The difficulty of this site is that it is greasy and charged at once. The target is a bacterial transcriptional regulator, and its mostly helical surface here carries aromatic residues (Phe13, Trp17, Trp44, Trp60, Phe94, Tyr98), basic Arg6 and Arg7, and acidic Asp128, Glu130, Glu133 and Asp138. A binder has to cover the rings without leaving the charges unanswered.

The binder is a nanobody. At the start, Phe52 and Trp53 in CDR2 cover much of the aromatic surface, while Arg47 in the framework and Arg95 in CDR3 form salt bridges with the target's Glu130 and Asp128. Both chains are numbered sequentially as shown, not by an antibody scheme. All structures and outcomes here are computed; no experiment supports them.

Target sequence: MDATHRRFASECFNAAWDLLAKRDRTPEEVDEMIDLAHASRWHWTQTKECTPSNLAVGAWQLSRVYAVAGRQDDALHHGQVSLRLCRDNDLSAFHEGYAYEALARAASDPDRGRYLAIAHDLASRVEDEESREALLADLATV

Starting binder sequence: DVQLQASGGGSVQAGGSLRLSCVASQNIDNLYLMGWYRQVPGSQRERVALIFWHSIRYAGSVEGRFTISRDNAKNSIYLQMNNLKPEDSAVYYCRALDDPDYWGQGTQVTVSS

Structure prediction before any mutation:
Amino acid sequence: MDATHRRFASECFNAAWDLLAKRDRTPEEVDEMIDLAHASRWHWTQTKECTPSNLAVGAWQLSRVYAVAGRQDDALHHGQVSLRLCRDNDLSAFHEGYAYEALARAASDPDRGRYLAIAHDLASRVEDEESREALLADLATV
Amino acid sequence: DVQLQASGGGSVQAGGSLRLSCVASQNIDNLYLMGWYRQVPGSQRERVALIFWHSIRYAGSVEGRFTISRDNAKNSIYLQMNNLKPEDSAVYYCRALDDPDYWGQGTQVTVSS
Repeated sequence: MDATHRRFASECFNAAWDLLAKRDRTPEEVDEMIDLAHASRWHWTQTKECTPSNLAVGAWQLSRVYAVAGRQDDALHHGQVSLRLCRDNDLSAFHEGYAYEALARAASDPDRGRYLAIAHDLASRVEDEESREALLADLATV
Repeated sequence: DVQLQASGGGSVQAGGSLRLSCVASQNIDNLYLMGWYRQVPGSQRERVALIFWHSIRYAGSVEGRFTISRDNAKNSIYLQMNNLKPEDSAVYYCRALDDPDYWGQGTQVTVSS
């Protein structure tokens, strides 16, 4: 049961990403990617293997899913959840940078600009070059 | 600790295909980074194909020819290498970053003209 929950948590996360990668989604596919992102998070809550990083990344995915669906308030909410998990658990600058990326993508100016500035500062503190470049690339699309 | 086991290398003629596998000993979900690097003796390891939580990135020299994929049920990532060229000859390493940085043992790919 515990291993099954872990498996579905990761499979639902990946399936939500497959839908997020599409250029054109049907309304049914939008509903499905929201369902998958929530299912992923729920399955994490059911396994002892869950870490704060799993929950922070899941919240980040939920923020992105809702932003793509045009649901700004939900996107902001889940971005804030991701940020709080990062701070409460001392997660890396990479994790926190992505929490601010999610908030920036969901927000309107002037908050968008403020979140982007914070995310760029956090990116400068990511020691791994590949991880830093990935975060910077995503920030350029906000 | 995550332990990574890379396999699937071998010798092939130019234009051929190979499929590399990397099996993790633990949960690979939500790792910062998993992916493939390669190294020719005397050079630094170079990026080939990377999976982050939310994106896939390829080195320009392999884009369109190589495909990275994942199978969470098997805790594995794969690298499908098509239309192989002699310059693709290298030891291929899989990597997982989750503080600390984990590297698998390499698997040799040799592409002959």

## Step 1: asparagine 27 to threonine

Consider asparagine 27 to threonine, in CDR1. It is not predicted to change binding to the target, and the baseline stands. Asn27 lies against the target's Arg6; Thr27 keeps that contact, adds a hydrogen bond to Arg6 and reaches Trp44. Both side chains are small and polar, which probably explains why so little changes.

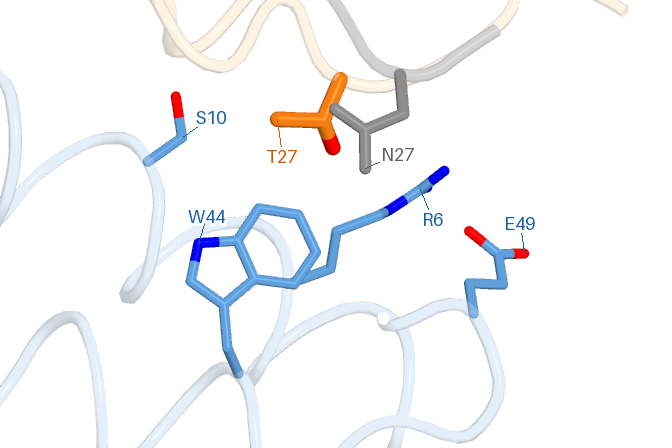
Asparagine 27 to threonine, with the old side chain gray, the new one orange, and the target's Arg6, Ser10, Trp44 and Glu49 blue. Each close-up shows one of several predicted models, with close polar atoms joined by dashes; the description keeps to bonds found in a majority of the models.

## Step 2: asparagine 27 to glutamate, leucine 50 to arginine

Annotation for the binder: asparagine 27 to glutamate with leucine 50 to arginine is predicted to make it bind the target worse. The baseline is kept. Asn27 touches the target's Arg6, and Leu50, in CDR2, touches Glu130. Each new side chain has the charge to pair with its old neighbor, yet neither settles into a dependable position in the model. The contacts do not explain the drop or divide it between the two mutations.

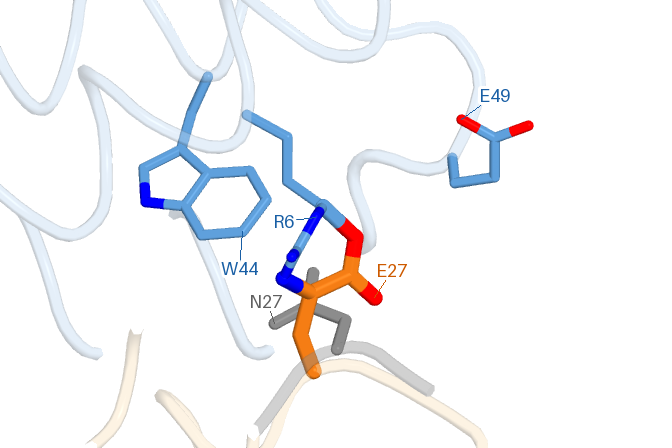
Asparagine 27 to glutamate, near the target's Arg6, Trp44 and Glu49.

## Step 3: leucine 33 to methionine, phenylalanine 52 to tyrosine

With the running best as the baseline, leucine 33 to methionine plus phenylalanine 52 to tyrosine is expected to lower affinity for the target. Neither is carried forward. Leu33, in CDR1, rests on the target's Glu130; Phe52, in CDR2, covers Phe94, Glu130 and Ala134. The replacements have no reliable placement. Tyrosine adds a polar hydroxyl to a largely nonpolar contact, a possible cause, but the pair cannot be separated.

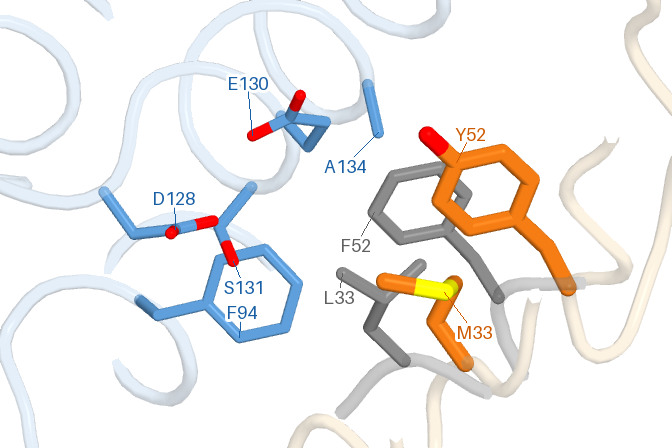
Leucine 33 to methionine and phenylalanine 52 to tyrosine, near the target's Phe94, Asp128, Glu130, Ser131 and Ala134.

## Step 4: arginine 95 to isoleucine

The arginine 95 to isoleucine variant, modelled in complex with the target, is seemingly a much weaker binder, so the baseline remains. Arg95, in CDR3, forms a salt bridge with the target's Asp128. Isoleucine carries no charge and cannot replace that pairing, which likely accounts for much of the predicted loss, although its own position is uncertain.

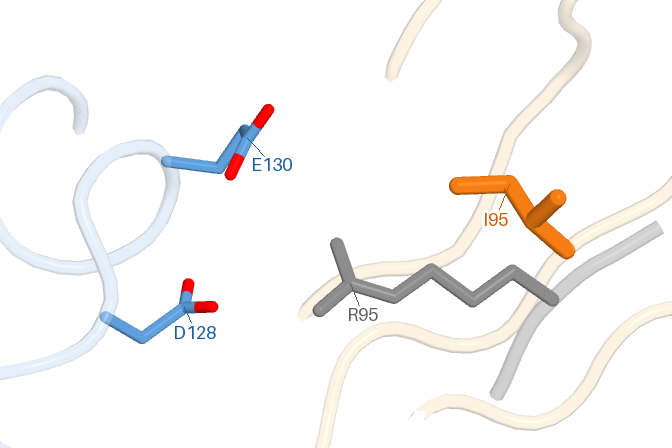
Arginine 95 to isoleucine, near the target's Asp128 and Glu130.

## Step 5: aspartate 29 to asparagine, phenylalanine 52 to leucine

Next come aspartate 29 to asparagine and phenylalanine 52 to leucine. Together they are not predicted to change binding to the target, and the baseline is retained. Asp29, in CDR1, hydrogen-bonds to the target's Ser10 and touches Trp44; Asn29 only grazes Ser10. Phe52 covers Phe94, Glu130 and Ala134, whereas Leu52 makes slight contact with Tyr98, Ala134 and Asp138. The thinner contacts do not explain why the prediction holds steady.

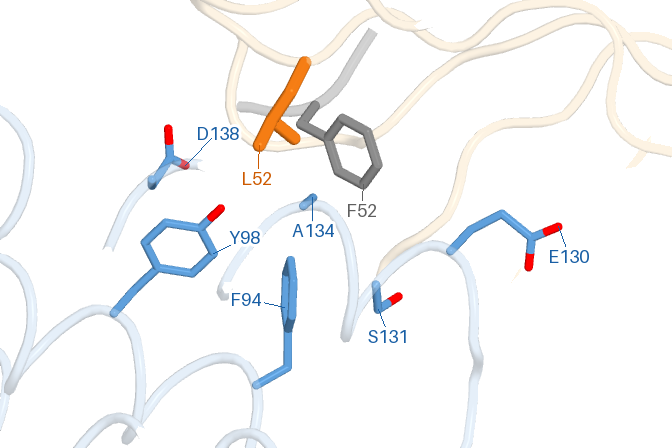
Phenylalanine 52 to leucine, near the target's Phe94, Tyr98, Glu130, Ser131, Ala134 and Asp138.

## Step 6: isoleucine 28 to leucine, aspartate 99 to phenylalanine

Annotation for the binder: isoleucine 28 to leucine with aspartate 99 to phenylalanine is predicted to make it bind the target no differently. Neither enters the baseline. Ile28, in CDR1, has no steady target contact, and Leu28 merely brushes Ser10. In CDR3, Asp99 grazes Ser92, while Phe99 lies against Phe94 and His95. Elsewhere, Trp53 loses Phe13 and Asn72 loses a hydrogen bond to the target's Asn14, which may offset the new aromatic contact.

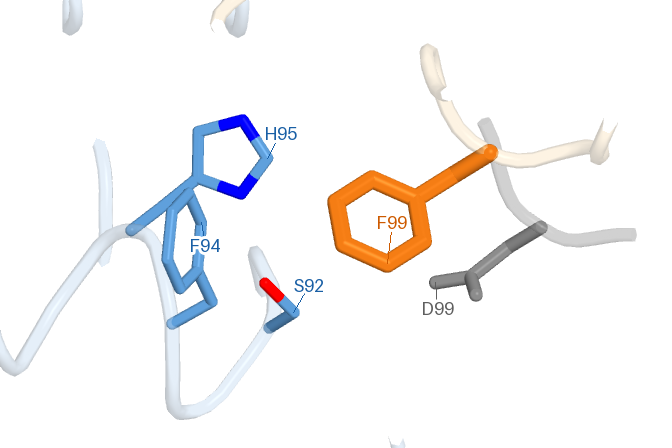
Aspartate 99 to phenylalanine, near the target's Ser92, Phe94 and His95.

## Step 7: arginine 57 to isoleucine, arginine 95 to tyrosine

With the running best as the baseline, arginine 57 to isoleucine plus arginine 95 to tyrosine is expected to lower affinity for the target by a wide margin. The baseline is unchanged. Arg57, in CDR2, lightly touches the target's Glu130, Glu133 and Ala134; Arg95 pairs with Asp128. Neither replacement is placed reliably. Two positive charges disappear beside an acidic surface, a likely reason for the drop, though their shares are unknown.

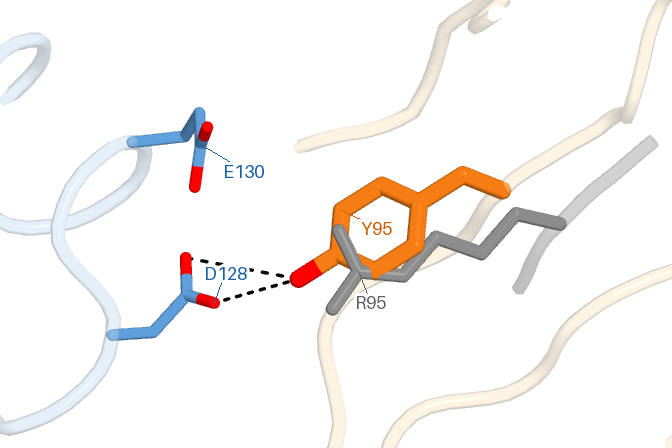
Arginine 95 to tyrosine, near the target's Asp128 and Glu130.

## Step 8: leucine 33 to phenylalanine

The leucine 33 to phenylalanine variant, modelled in complex with the target, is seemingly no different as a binder. The baseline stays as it is. Leu33 and Phe33 both rest on the target's Glu130, and the only listed loss is the hydrogen bond from Asn72 to Asn14. One nonpolar side chain replaces another, consistent with the flat prediction.

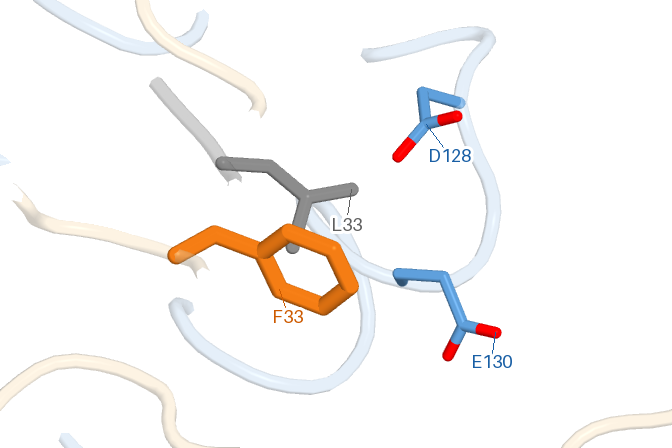
Leucine 33 to phenylalanine, near the target's Asp128 and Glu130.

## Step 9: tryptophan 53 to methionine

Consider tryptophan 53 to methionine, in CDR2. It is predicted to hurt binding to the target, and Trp53 stays in the baseline. Trp53 covers the target's Phe13, Val57, Trp60, Phe94 and Tyr98, and its backbone hydrogen-bonds to Trp17. Methionine is nonpolar but smaller and not aromatic. Because it has no dependable position in the model, the contacts cannot show which difference matters.

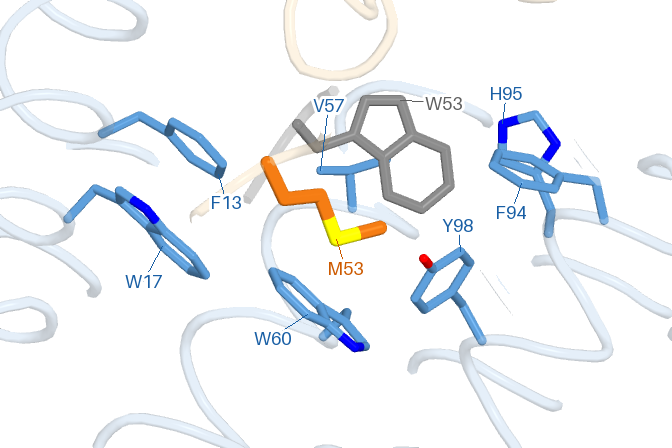
Tryptophan 53 to methionine, near the target's Phe13, Trp17, Val57, Trp60, Phe94, His95 and Tyr98.

## Step 10: leucine 33 to lysine, leucine 50 to isoleucine

Annotation for the binder: leucine 33 to lysine with leucine 50 to isoleucine is predicted to make it bind the target worse. Both are set aside. The two leucines rest on the target's Glu130. Lysine could in principle pair with that acid, and isoleucine stays nonpolar, but neither is placed with confidence. The contacts leave the result unexplained.

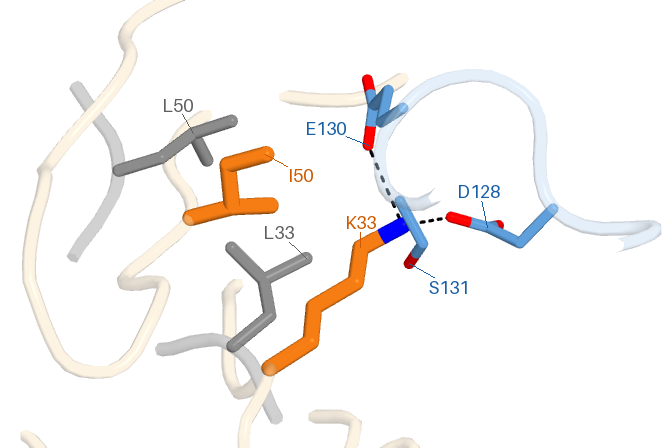
Leucine 33 to lysine and leucine 50 to isoleucine, near the target's Asp128, Glu130 and Ser131.

## Step 11: phenylalanine 52 to valine

With the running best as the baseline, phenylalanine 52 to valine is expected to raise affinity for the target. Val52 is carried forward. It gives up Phe94 but keeps Glu130 and Ala134. Around it, Arg57 gains a salt bridge with Glu130, Tyr32 reaches Ser131, and the backbone of Asp29 hydrogen-bonds to Asn54. A smaller nonpolar side chain may suit this spot while the neighbors gain contacts.

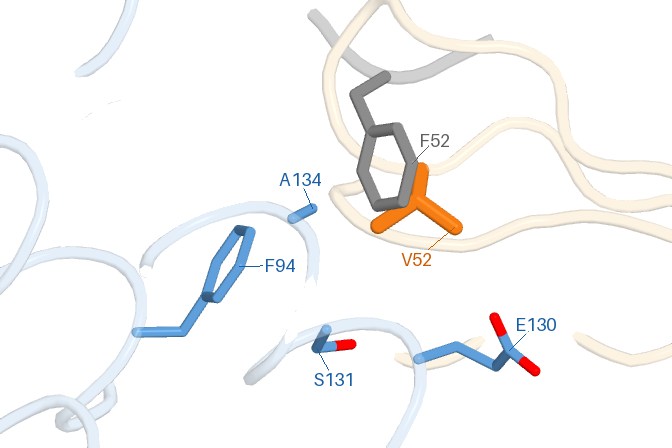
Phenylalanine 52 to valine, near the target's Phe94, Glu130, Ser131 and Ala134.

## Step 12: leucine 33 to methionine, leucine 97 to tyrosine

The variant with leucine 33 to methionine and leucine 97 to tyrosine, modelled in complex with the target, is seemingly a much weaker binder. The baseline keeps both leucines. Met33 still grazes Asp128 and Ser131 but loses Glu130. In CDR3, Leu97 rests on Asp128; Tyr97 turns to Phe94 and Ser131 instead. Tyr32 also loses Ser131. These modest changes do not fully explain so large a drop, and neither mutation can be singled out.

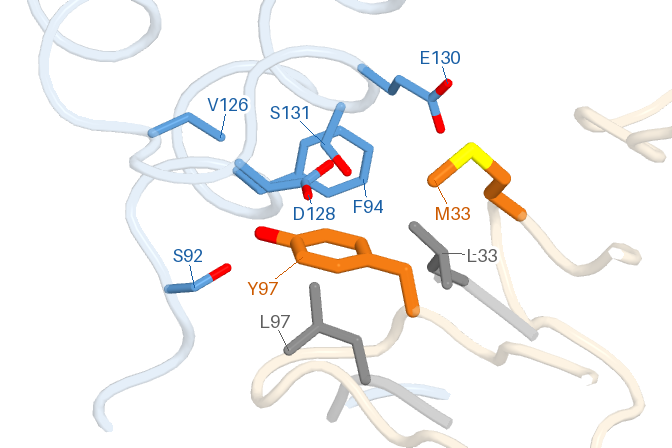
Leucine 33 to methionine and leucine 97 to tyrosine, near the target's Ser92, Phe94, Val126, Asp128, Glu130 and Ser131.

## Step 13: tryptophan 53 to leucine

Consider tryptophan 53 to leucine. It is not predicted to change binding to the target, and the baseline keeps Trp53. Leu53 still covers the target's Val57, Trp60, Phe94 and Tyr98, losing only His95. Preserved nonpolar contact probably explains the tie. Since leucine is not aromatic either, a missing ring alone cannot account for the weaker prediction with methionine.

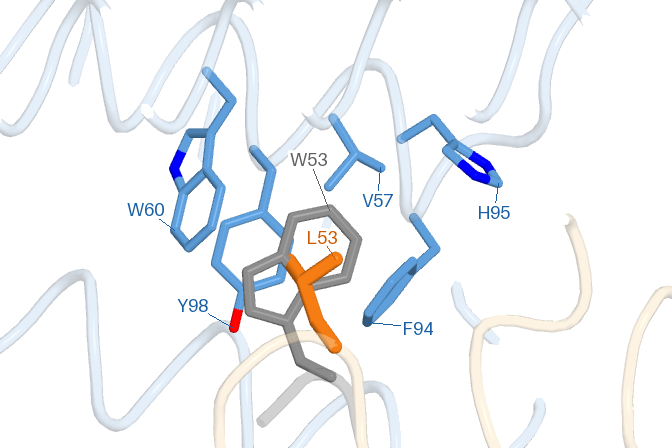
Tryptophan 53 to leucine, near the target's Val57, Trp60, Phe94, His95 and Tyr98.

## Step 14: aspartate 29 to phenylalanine, leucine 31 to phenylalanine

Annotation for the binder: aspartate 29 to phenylalanine with leucine 31 to phenylalanine is predicted to make it bind the target far better. Both join Val52 in the baseline. Asp29 has a salt bridge with Arg6 and hydrogen bonds to Ser10 and Asn54; Phe29 trades these for contact with Ser10, Phe13 and Trp44. Aromatic contact with Phe13 and Trp44 plausibly helps. Position 31, also in CDR1, has no steady target contact before or after, so its share is unclear.

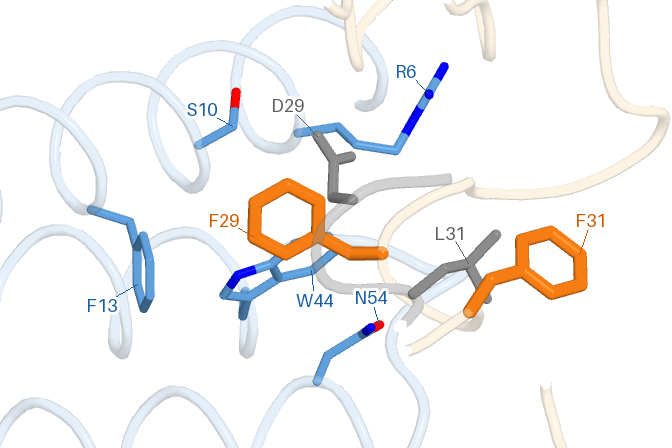
Aspartate 29 to phenylalanine and leucine 31 to phenylalanine, near the target's Arg6, Ser10, Phe13, Trp44 and Asn54.

## Step 15: tyrosine 32 to glutamine, leucine 33 to tyrosine

With the running best as the baseline, tyrosine 32 to glutamine plus leucine 33 to tyrosine is expected to lower affinity for the target greatly. Neither is adopted. Tyr32, in CDR1, covers the target's Phe94, His95 and Ser131; Gln32 keeps only Phe94. Tyr33 still grazes Asp128 and Ser131 but not Glu130. Losing the aromatic ring at position 32 is a likely contributor, though the pair is not separated.

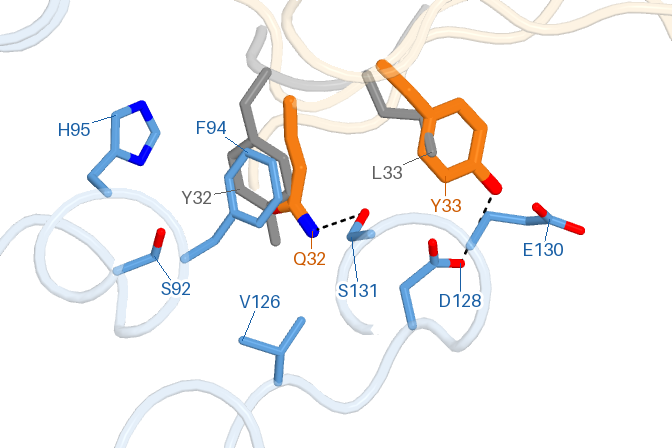
Tyrosine 32 to glutamine and leucine 33 to tyrosine, near the target's Ser92, Phe94, His95, Val126, Asp128, Glu130 and Ser131.

## Step 16: valine 52 to glycine

The valine 52 to glycine variant, modelled in complex with the target, is seemingly a much weaker binder, and Val52 remains. Val52 touches Phe94, Ser131 and Ala134; Gly52 has no steady target contact. The binder's pose shifts, and Asn27 and Asn30 lose hydrogen bonds to Asn54 and Thr51. Glycine has no side chain to fill the space, which probably underlies the loss.

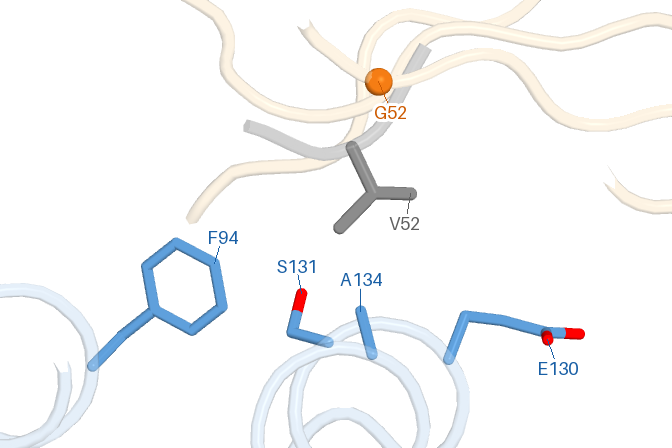
Valine 52 to glycine, near the target's Phe94, Glu130, Ser131 and Ala134.

## The best design

The best design overall carries phenylalanine 52 to valine, aspartate 29 to phenylalanine and leucine 31 to phenylalanine. It is predicted to bind far better than the starting nanobody.

Best binder sequence: DVQLQASGGGSVQAGGSLRLSCVASQNIFNFYLMGWYRQVPGSQRERVALIVWHSIRYAGSVEGRFTISRDNAKNSIYLQMNNLKPEDSAVYYCRALDDPDYWGQGTQVTVSS

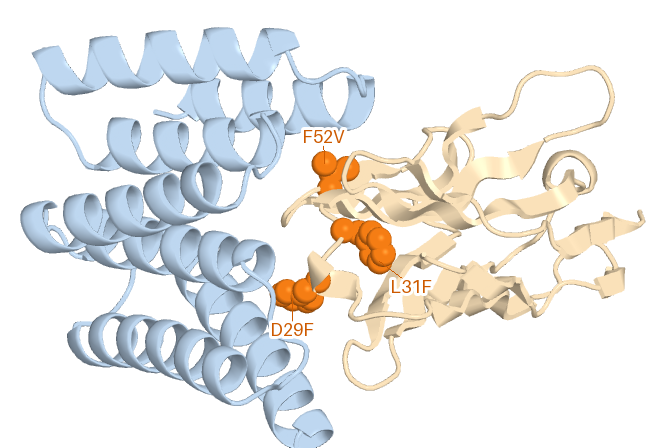
The whole modelled complex, with the target pale blue, the binder pale orange, and the side chains that differ from the start as orange spheres.

## What this target wants from a binder

The predictions favor nonpolar cover over the target's aromatic residues. Position 53 wants a large nonpolar side chain: tryptophan and leucine are level, while methionine falls behind. Position 52 favors a compact nonpolar one, with valine ahead of phenylalanine and glycine to be avoided. Position 29 appears to favor phenylalanine against Phe13 and Trp44, although that gain arrives together with the change at 31. Tyrosine is the safer choice at 32.

The acidic side of the target calls for positive charge. Arg95, facing Asp128, is the clearest case, since both uncharged replacements coincide with large predicted losses. Arg47 and Arg57 pair with Glu130 in the best model and look worth keeping, though Arg47 is never varied and Arg57 never alone.

Position 33 accepts leucine or phenylalanine; methionine, lysine and tyrosine appear only in weaker pairs. Leucine is likewise the cautious choice at 50 and 97. At 27, a small polar residue suffices, and glutamate is best avoided until tested alone.